User: The target is a VRR-NUC domain-containing protein from an unclassified Mesorhizobium.

Target sequence: MSEHQIQVSIISYLDRVLPSTIRAVGVSNNPRSAIAGAKEKARGMRKGFPDILLTGAFHGLLEVKQEGSYLRPEQEEWRDFLAAQQVPVAVVRSIDDVRETLTGWGVRLREAA

Starting minibinder sequence: QSEEERERIRREKKAELERLQREAREVRRRAEDLGSEQTRDEVDFIYNVLEFLASLFDEEDAEDFRYSPEFRGFLYILRIIIRGLVQRLRQQ

Here is the predicted structure of the unmutated complex.
């Protein structure tokens, strides 16, 4: 399964399980990608920056990787900087990883997730 | 729909972006004064992101983005990052 497919699955899961006070936002799925020049300008914003932003009553970031894949250096730099600012950042490879991560962060999930 | 209320919100969000851009420029100036290349490079990246977000405000297709949770979430995280850079510089 590609990282894109994994991210789509994770966003779908998050939409089902997050409380109404928290929203999940795919950073790489900005609907402005077709706007003139916006995709090239946004490349700097996405260079190593995590894939999914959680925001609302809780703020955190998720980096999506395929199984067996590791962070690139620019991704590690962003993770380390964000961690130093006490922004929660986690690498996730599956829906199970996301559930464990959210639980460990103290985010209450809607049932049957 | 009140066009006047939408224009007010647009002006408020644009002003918030400009405020963050000013803060980022000040962080950059202090980082250069203190010789902190890492902080300068990081704030330059953040400034480029803020510039991109501000440029979307003038695009006809961007109206829904201005009101989106995505936009608000990015501003919140970018503000946290800028404040963290300020704290780093104060400790030098």
């Amino acid at each position: 399964m590609s990282e894109h497919q994994i991210q789509v699955s994770i966003i779908s899961y998050l939409d089902r399980v997050l409380p109404s006070t928290i929203r999940a936002v795919g950073v790489s799925n900005n609907p402005r990608s077709a706007i003139a020049g916006a995709k090239e300008k946004a490349r700097g914003m996405r260079k190593g920056f995590p894939d999914i932003l959680l925001t609302g009553a809780f703020h955190g970031l998720l980096e999506v990787k395929q199984e067996g894949s590791y962070l690139r250096p620019e991704q590690e730099e962003w993770r380390d900087f964000l961690a130093a600012q006490q922004v929660p950042v986690a690498v996730v490879r599956s829906i199970d990883d996301v559930r464990e991560t959210l639980t460990g962060w103290g985010v209450r999930l809607r049932e049957a997730a | 729909q009140s066009e006047e209320e939408r224009e007010r919100i647009r002006r408020e969000k644009k002003a918030e972006l400009e405020r963050l851009q000013r803060e980022a420029r000040e962080v950059r100036r202090r980082a250069e004064d203190l010789g902190s290349e890492q902080t300068r490079d990081e704030v330059d990246f953040i400034y480029n992101v803020l510039e991109f977000l501000a440029s979307l405000f003038d695009e006809e297709d961007a109206e829904d983005f201005r009101y989106s949770p995505e936009f608000r979430g990015f501003l919140y995280i970018l503000r946290i990052i800028i404040r963290g850079l300020v704290q780093r510089l104060r400790q030098q």

Reply: All structures and binding effects discussed here are computed, and none is measured.

User: What happens on changing the binder's Glu59 to Gln, in a loop?

Reply: Predicted binding is about the same. Gln keeps the size of Glu but drops its negative charge. Neither version has a reliable placement on the target, so there are no contacts to compare. The starting design remains the template, meaning the best design so far, from which each mutant is made.

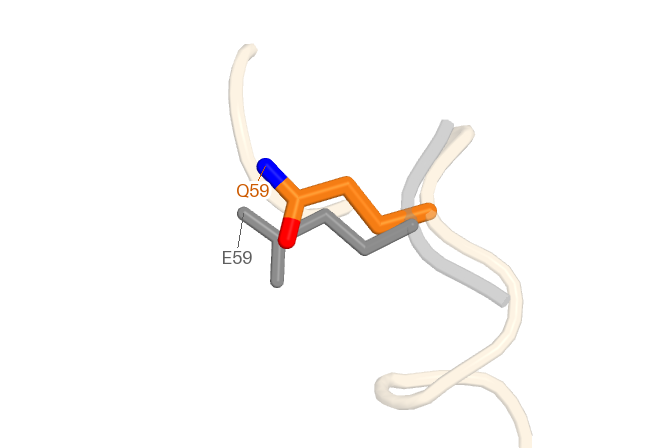
Binder Glu59 to Gln, with the old binder laid onto the new pose, the old side chain gray and the new one orange; target residues would be blue, but none is close enough to draw. In every panel, a dashed line is a polar contact in that particular model; the discussion ignores those that don't recur across predictions.

User: What about Ile46 to Glu, in the binder's second helix?

Reply: This mutant is expected to be a weaker binder than the template. A branched hydrocarbon gives way to a carboxylate, which is costly to bury. The position may prefer an aliphatic side chain, though that is an inference without dependable contacts behind it.

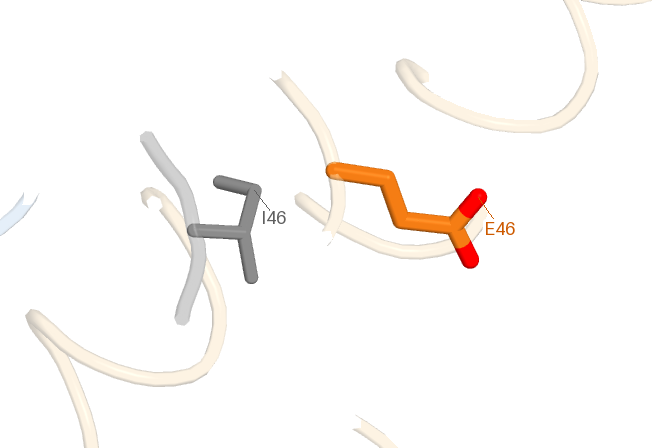
Binder Ile46 to Glu, with the old binder overlaid on the new pose and no target residue near enough to show.

User: And Ile46 to Tyr, together with Pro69 to Gln in the binder's fourth helix?

Reply: The pair is computed to be unfavorable. Tyr adds a bulky ring and a hydroxyl, while Gln releases the backbone constraint of proline. Both mutants that lose Ile46 fare worse, which fits a preference for Ile, but the docking is uncertain and either substitution could be responsible here.

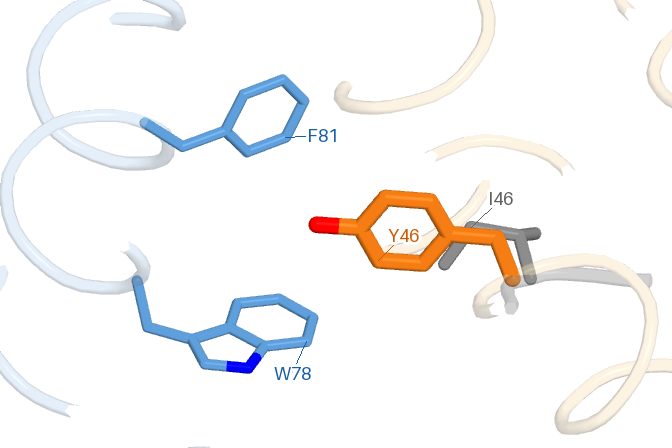
Binder Ile46 to Tyr, with target Trp78 and Phe81.

User: How does Glu70 to Ala, in the binder's fourth helix, compare?

Reply: It leaves predicted binding essentially unchanged. Ala suits a helix and trims the acidic side chain to a methyl group. Losing that charge does not settle the binder onto the target, and the template keeps Glu70.

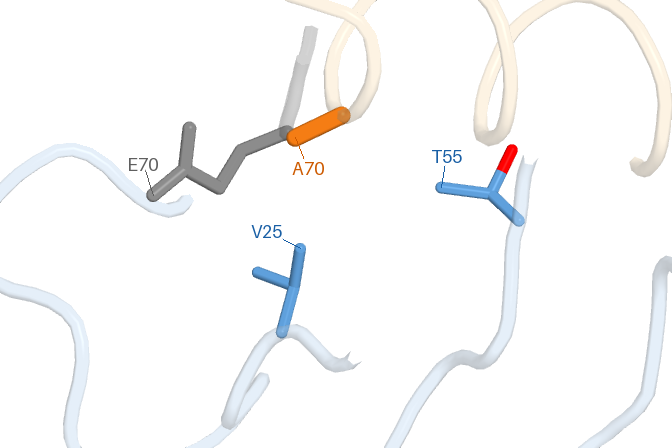
Binder Glu70 to Ala, with target Val25 and Thr55.

User: Suppose the binder takes Glu42 to Ala in its second helix and Phe65 to Tyr in its third?

Reply: The combination is computed to be roughly neutral. One substitution removes a charge and the other adds a hydroxyl to a ring. With no trustworthy binding mode, two negligible effects cannot be told from two that cancel. Neither substitution is kept.

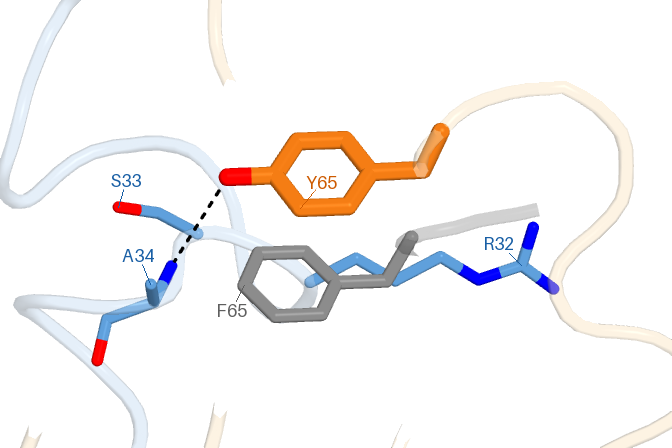
Binder Phe65 to Tyr, with target Arg32, Ser33 and Ala34.

User: What does Phe52 to Gly do in the binder's second helix?

Reply: The mutant is expected to bind about as well as the template, which stays as it is. Gly removes the whole side chain and tends to loosen a helix, so the result suggests that the ring contributes little in this design. The binder's position remains unresolved.

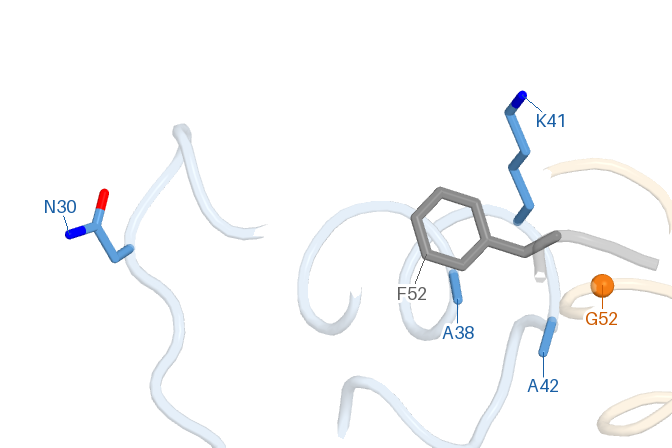
Binder Phe52 to Gly, with target Asn30, Ala38, Lys41 and Ala42.

User: What about Phe45 to Ser in that helix, with Glu59 to Arg in the binder's loop?

Reply: Predicted binding is weaker. Ser replaces a large nonpolar surface with a small polar one, and Arg reverses the charge at position 59. Neutralizing that charge makes little difference, which casts some suspicion on the loss of Phe45. Reversal is a bigger change, however, and no reliable contacts decide the matter.

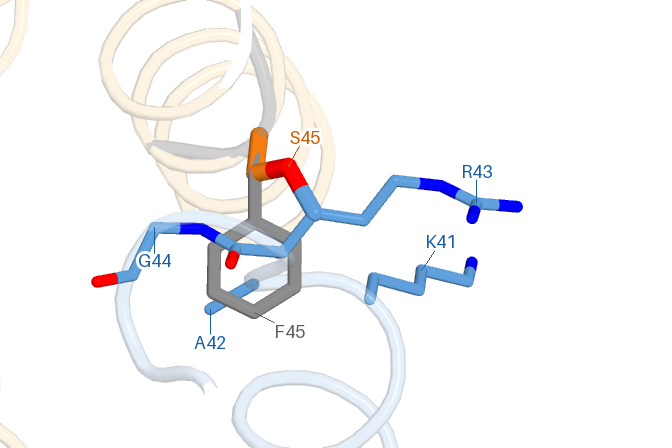
Binder Phe45 to Ser, with the old binder overlaid on the new pose, and target Lys41, Ala42, Arg43 and Gly44.

User: And Val86 to Ile, in the binder's fourth helix?

Reply: There is no appreciable change in predicted binding. Both side chains are branched and hydrophobic, with Ile one carbon larger. The complex is still poorly defined, and Val86 stays.

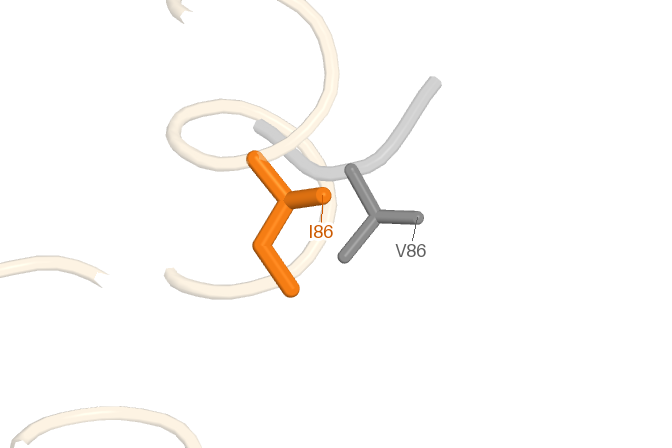
Binder Val86 to Ile, with no target residue close enough to draw.

User: How does the binder fare with Phe45 to His in the second helix and Phe74 to Leu in the fourth?

Reply: It is expected to be a weaker binder. His is smaller and more polar than Phe, while Leu stays hydrophobic but lacks the flat ring. Lost nonpolar surface is a plausible cause, as with Ser at position 45, but neither substitution is isolated and the modelled placement is too doubtful to confirm it.

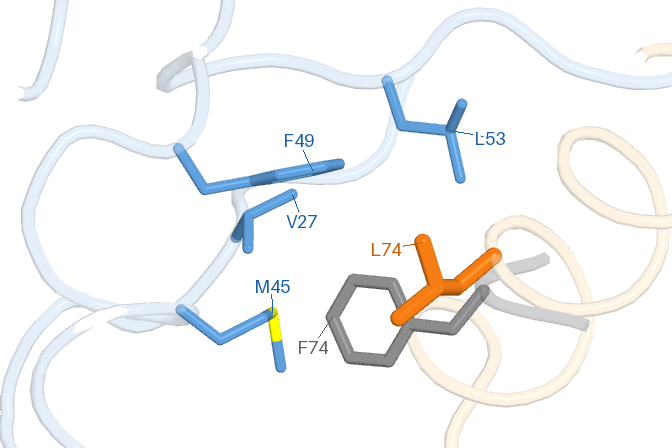
Binder Phe74 to Leu, with target Val27, Met45, Phe49 and Leu53.

User: What comes of Pro69 to Tyr alone, in the binder's fourth helix?

Reply: This substitution is computed to be about neutral, and it is not carried forward. A large aromatic side chain does not anchor the binder, yet proline seems dispensable. That hints that Tyr46 is the liability in the earlier pair with Gln69, although Gln and Tyr need not behave alike.

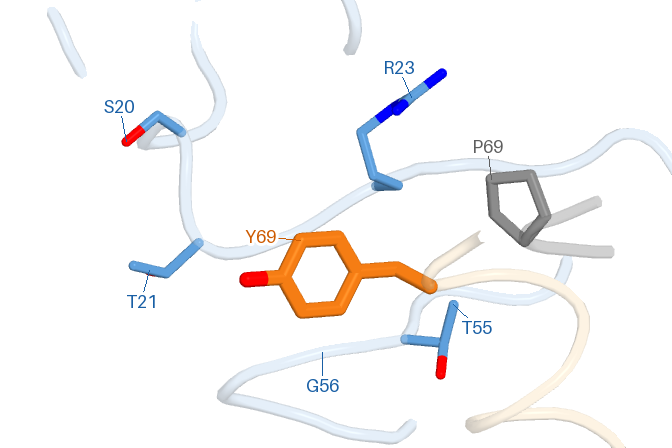
Binder Pro69 to Tyr, with target Ser20, Thr21, Arg23, Thr55 and Gly56.

User: What about Asp61 to Leu in a binder loop, plus Phe74 to His in the fourth helix?

Reply: Together they make predicted binding weaker. The loop trades a charge for a hydrophobic group, and position 74 becomes more polar. Both mutants that replace Phe74 lose ground, suggesting that the phenyl ring is useful, but each has a second substitution and neither gives contacts to rely on.

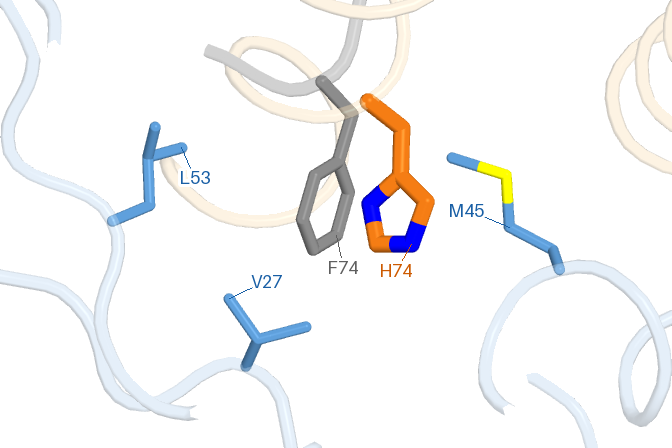
Binder Phe74 to His, with target Val27, Met45 and Leu53.

User: And Asp61 to Tyr by itself, in that loop?

Reply: Predicted binding stays level with the template, so Asp61 is retained. The docking is still ambiguous, but the negative charge appears unnecessary. This points tentatively to His74 as the trouble in the previous mutant.

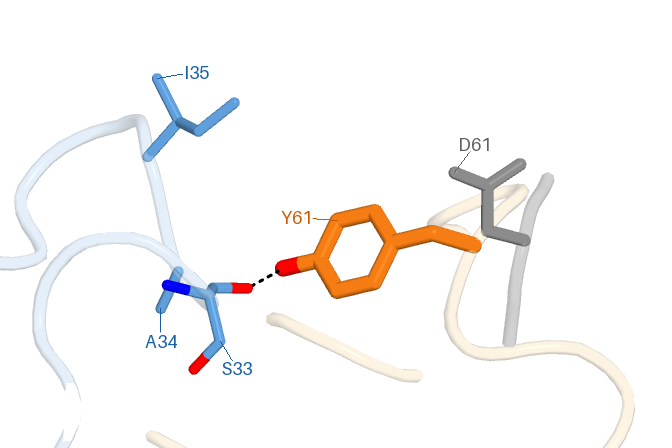
Binder Asp61 to Tyr, with the old binder overlaid on the new pose, and target Ser33, Ala34 and Ile35.

User: What is the effect of Leu56 to Ile in the binder's second helix, with Phe65 to Glu in its third?

Reply: The mutant is expected to be neither a stronger nor a weaker binder. The first substitution only moves a branch point, whereas the second swaps a ring for an acid. No credible interface emerges to explain this tolerance, and the template is unchanged.

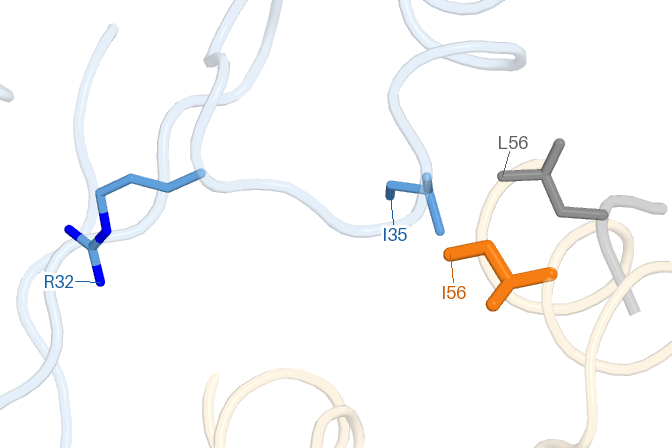
Binder Leu56 to Ile, with target Arg32 and Ile35.

User: How about Glu42 to Phe, in the binder's second helix?

Reply: That is computed to be unfavorable. Ala is tolerated here alongside Tyr65, so losing the charge is probably not the whole cause. The broad, rigid ring may be hard to accommodate, but there is no firm geometry against which to check that idea.

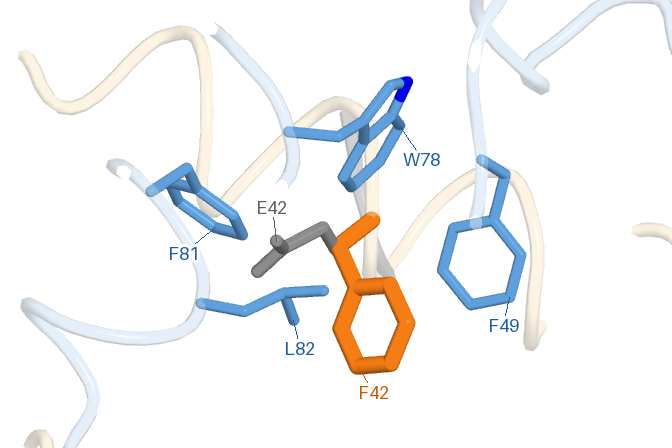
Binder Glu42 to Phe, with the old binder overlaid on the new pose, and target Phe49, Trp78, Phe81 and Leu82.

User: What if the binder has Phe52 to Trp in the second helix and Leu85 to Gly in the fourth?

Reply: Weaker binding is predicted. Trp enlarges an already bulky residue, while Gly removes a hydrophobic side chain and may destabilize its helix. Either could hurt, and the uncertain placement offers no way to separate them.

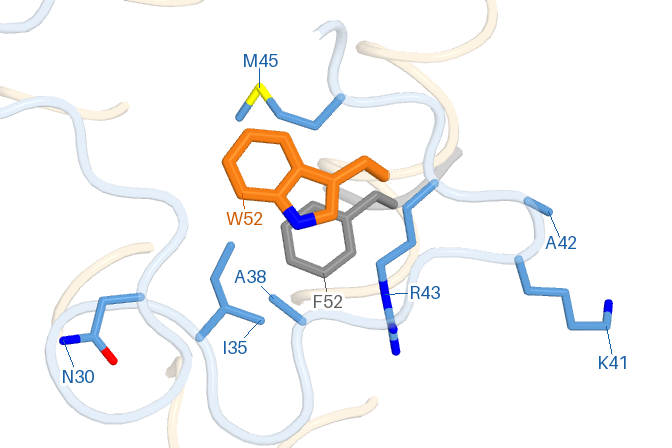
Binder Phe52 to Trp, with target residues including Asn30, Ile35, Ala38, Lys41 and Met45.

User: And Gly84 to Asp, in the binder's fourth helix?

Reply: The result is expected to be a weaker binder, so the starting design is still the template. Asp introduces bulk and charge where there is no side chain. Crowding or burial of that charge could explain the loss, though no dependable contacts show either.

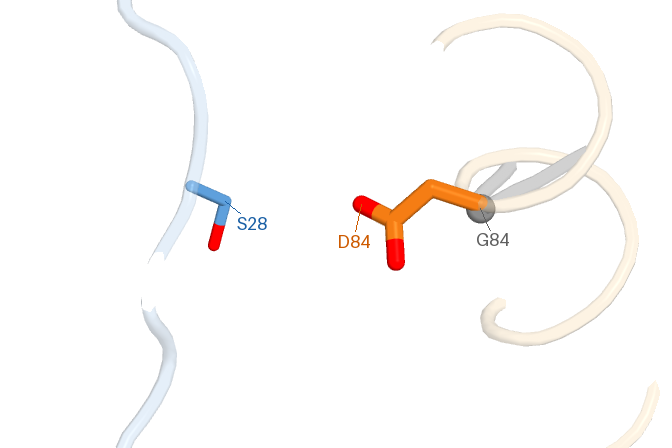
Binder Gly84 to Asp, with the old binder overlaid on the new pose, and target Ser28.

User: What about Phe52 to Asn in the binder's second helix, with Leu85 to Phe in its fourth?

Reply: Predicted binding is stronger, and this mutant becomes the template. Where the starting design has no well-defined position, this one does. Binder Asn52 rests against target Ala34 and hydrogen bonds to its backbone, while binder Phe85 lies against Phe81 in a target helix.

The chemistry suits both sites, since a small amide can pair with exposed backbone and an aromatic ring can bury surface against another ring. The weaker prediction for Trp52 with Gly85 fits this reading. Because the substitutions arrive together, neither can take the credit alone, and both are carried forward.

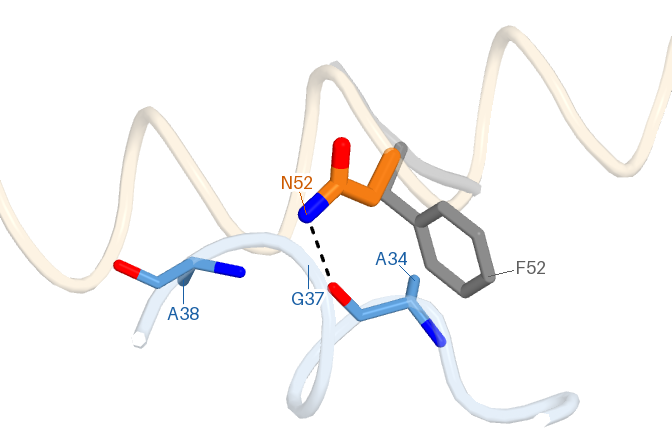
Binder Phe52 to Asn, with the old binder overlaid on the new pose, and target Ala34, Gly37 and Ala38.

User: On that template, what do Gln38 to Tyr and Asn52 to Thr do, both in the binder's second helix?

Reply: They are computed to be strongly unfavorable. In the template, binder Gln38 hydrogen bonds to target Glu77, and binder Asn52 to the backbone of target Ala34. With both replaced, the binder no longer has a reliable placement. Tyr and Thr can form hydrogen bonds too, but Tyr is much bulkier than Gln and Thr has less reach than Asn, so their geometry may not suit these partners. Each one's share of the loss is unknown, and the template keeps both amides.

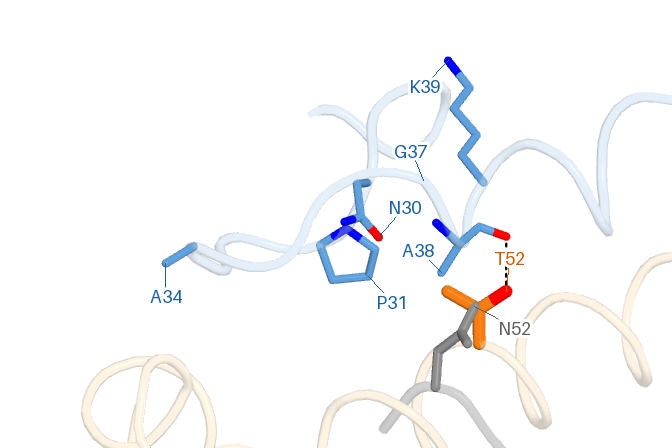
Binder Asn52 to Thr, with target Asn30, Pro31, Ala34, Gly37, Ala38 and Lys39.

User: What happens with Glu42 to Met, in the binder's second helix?

Reply: Predicted binding is much stronger, and Met42 joins the template. Binder Glu42 lies against target Trp78 with its negative charge close to that of target Glu77. Met removes this like-charge pairing and nestles against target Glu77, Trp78 and Phe81. Binder Arg88 also gains a salt bridge to target Glu77.

The gain probably combines relief of repulsion with better nonpolar packing. Removing the charge may not suffice, since the Ala42 mutant is computed to be neutral and Phe42 unfavorable. Flexible Met may fill a space that Ala cannot reach and Phe cannot fit. Those mutants lack Asn52 and Phe85, however, so the comparison is imperfect.

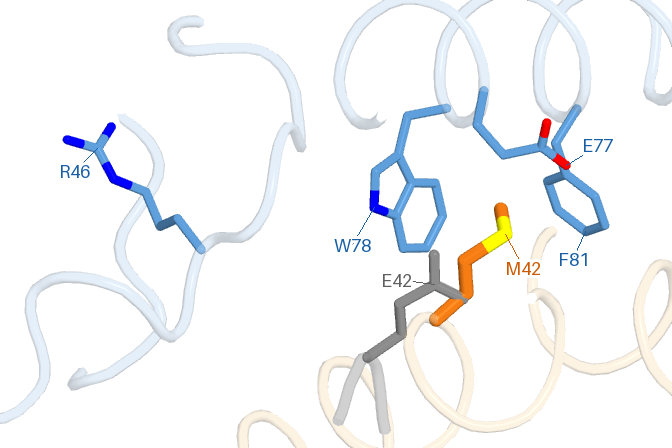
Binder Glu42 to Met, with target Arg46, Glu77, Trp78 and Phe81.

User: Which design is best overall?

Reply: It is the one carrying Glu42 to Met, Phe52 to Asn and Leu85 to Phe. It is expected to be a much stronger binder than the starting design, and its interface is modelled with confidence.

Final sequence: QSEEERERIRREKKAELERLQREAREVRRRAEDLGSEQTRDMVDFIYNVLENLASLFDEEDAEDFRYSPEFRGFLYILRIIIRGFVQRLRQQ

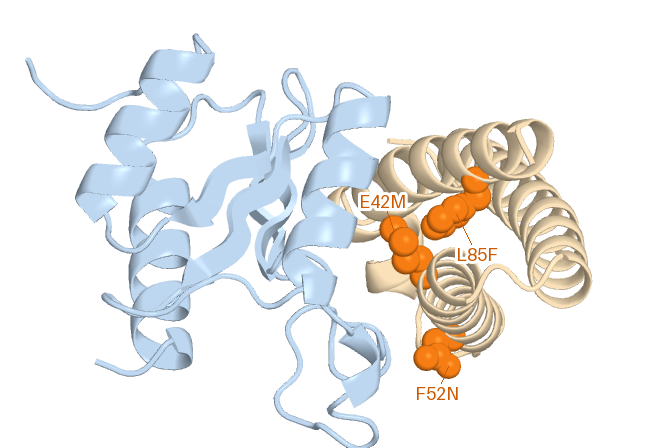
The whole final complex, with the target pale blue, the binder pale orange and the side chains that differ from the start as orange spheres.

User: What does this target want from a binder?

Reply: The predictions favor hydrophobic side chains around target Trp78 and Phe81. Binder Met42, Ile81 and Phe85 touch both rings, while binder Phe45 and Ile46 meet Trp78. Farther along, binder Phe74 covers target Val25, Val27 and Ile35, and binder Ile77 sits against target Leu53, Leu61 and Val87. The case for Ile77 and Ile81 rests on modelled contacts alone.

Around that patch, they favor matched polar groups. Target Glu77 takes a hydrogen bond from binder Gln38 and a salt bridge from binder Arg88. A small amide suits binder position 52, although its partner shifts: in the final model, Asn52 bonds to the backbone of target Asn29 and leans on target Pro31. Binder Glu59 pairs with target Arg32, but the value of that bridge is untested in the final design.

The predictions argue against an acid at binder position 42, next to target Glu77. In the starting design they also disfavor Phe at 42 and acids at 46 and 84. With less certainty, because the evidence comes from paired substitutions, they favor keeping the binder's phenyl rings at 45, 74 and 85 and its amides at 38 and 52.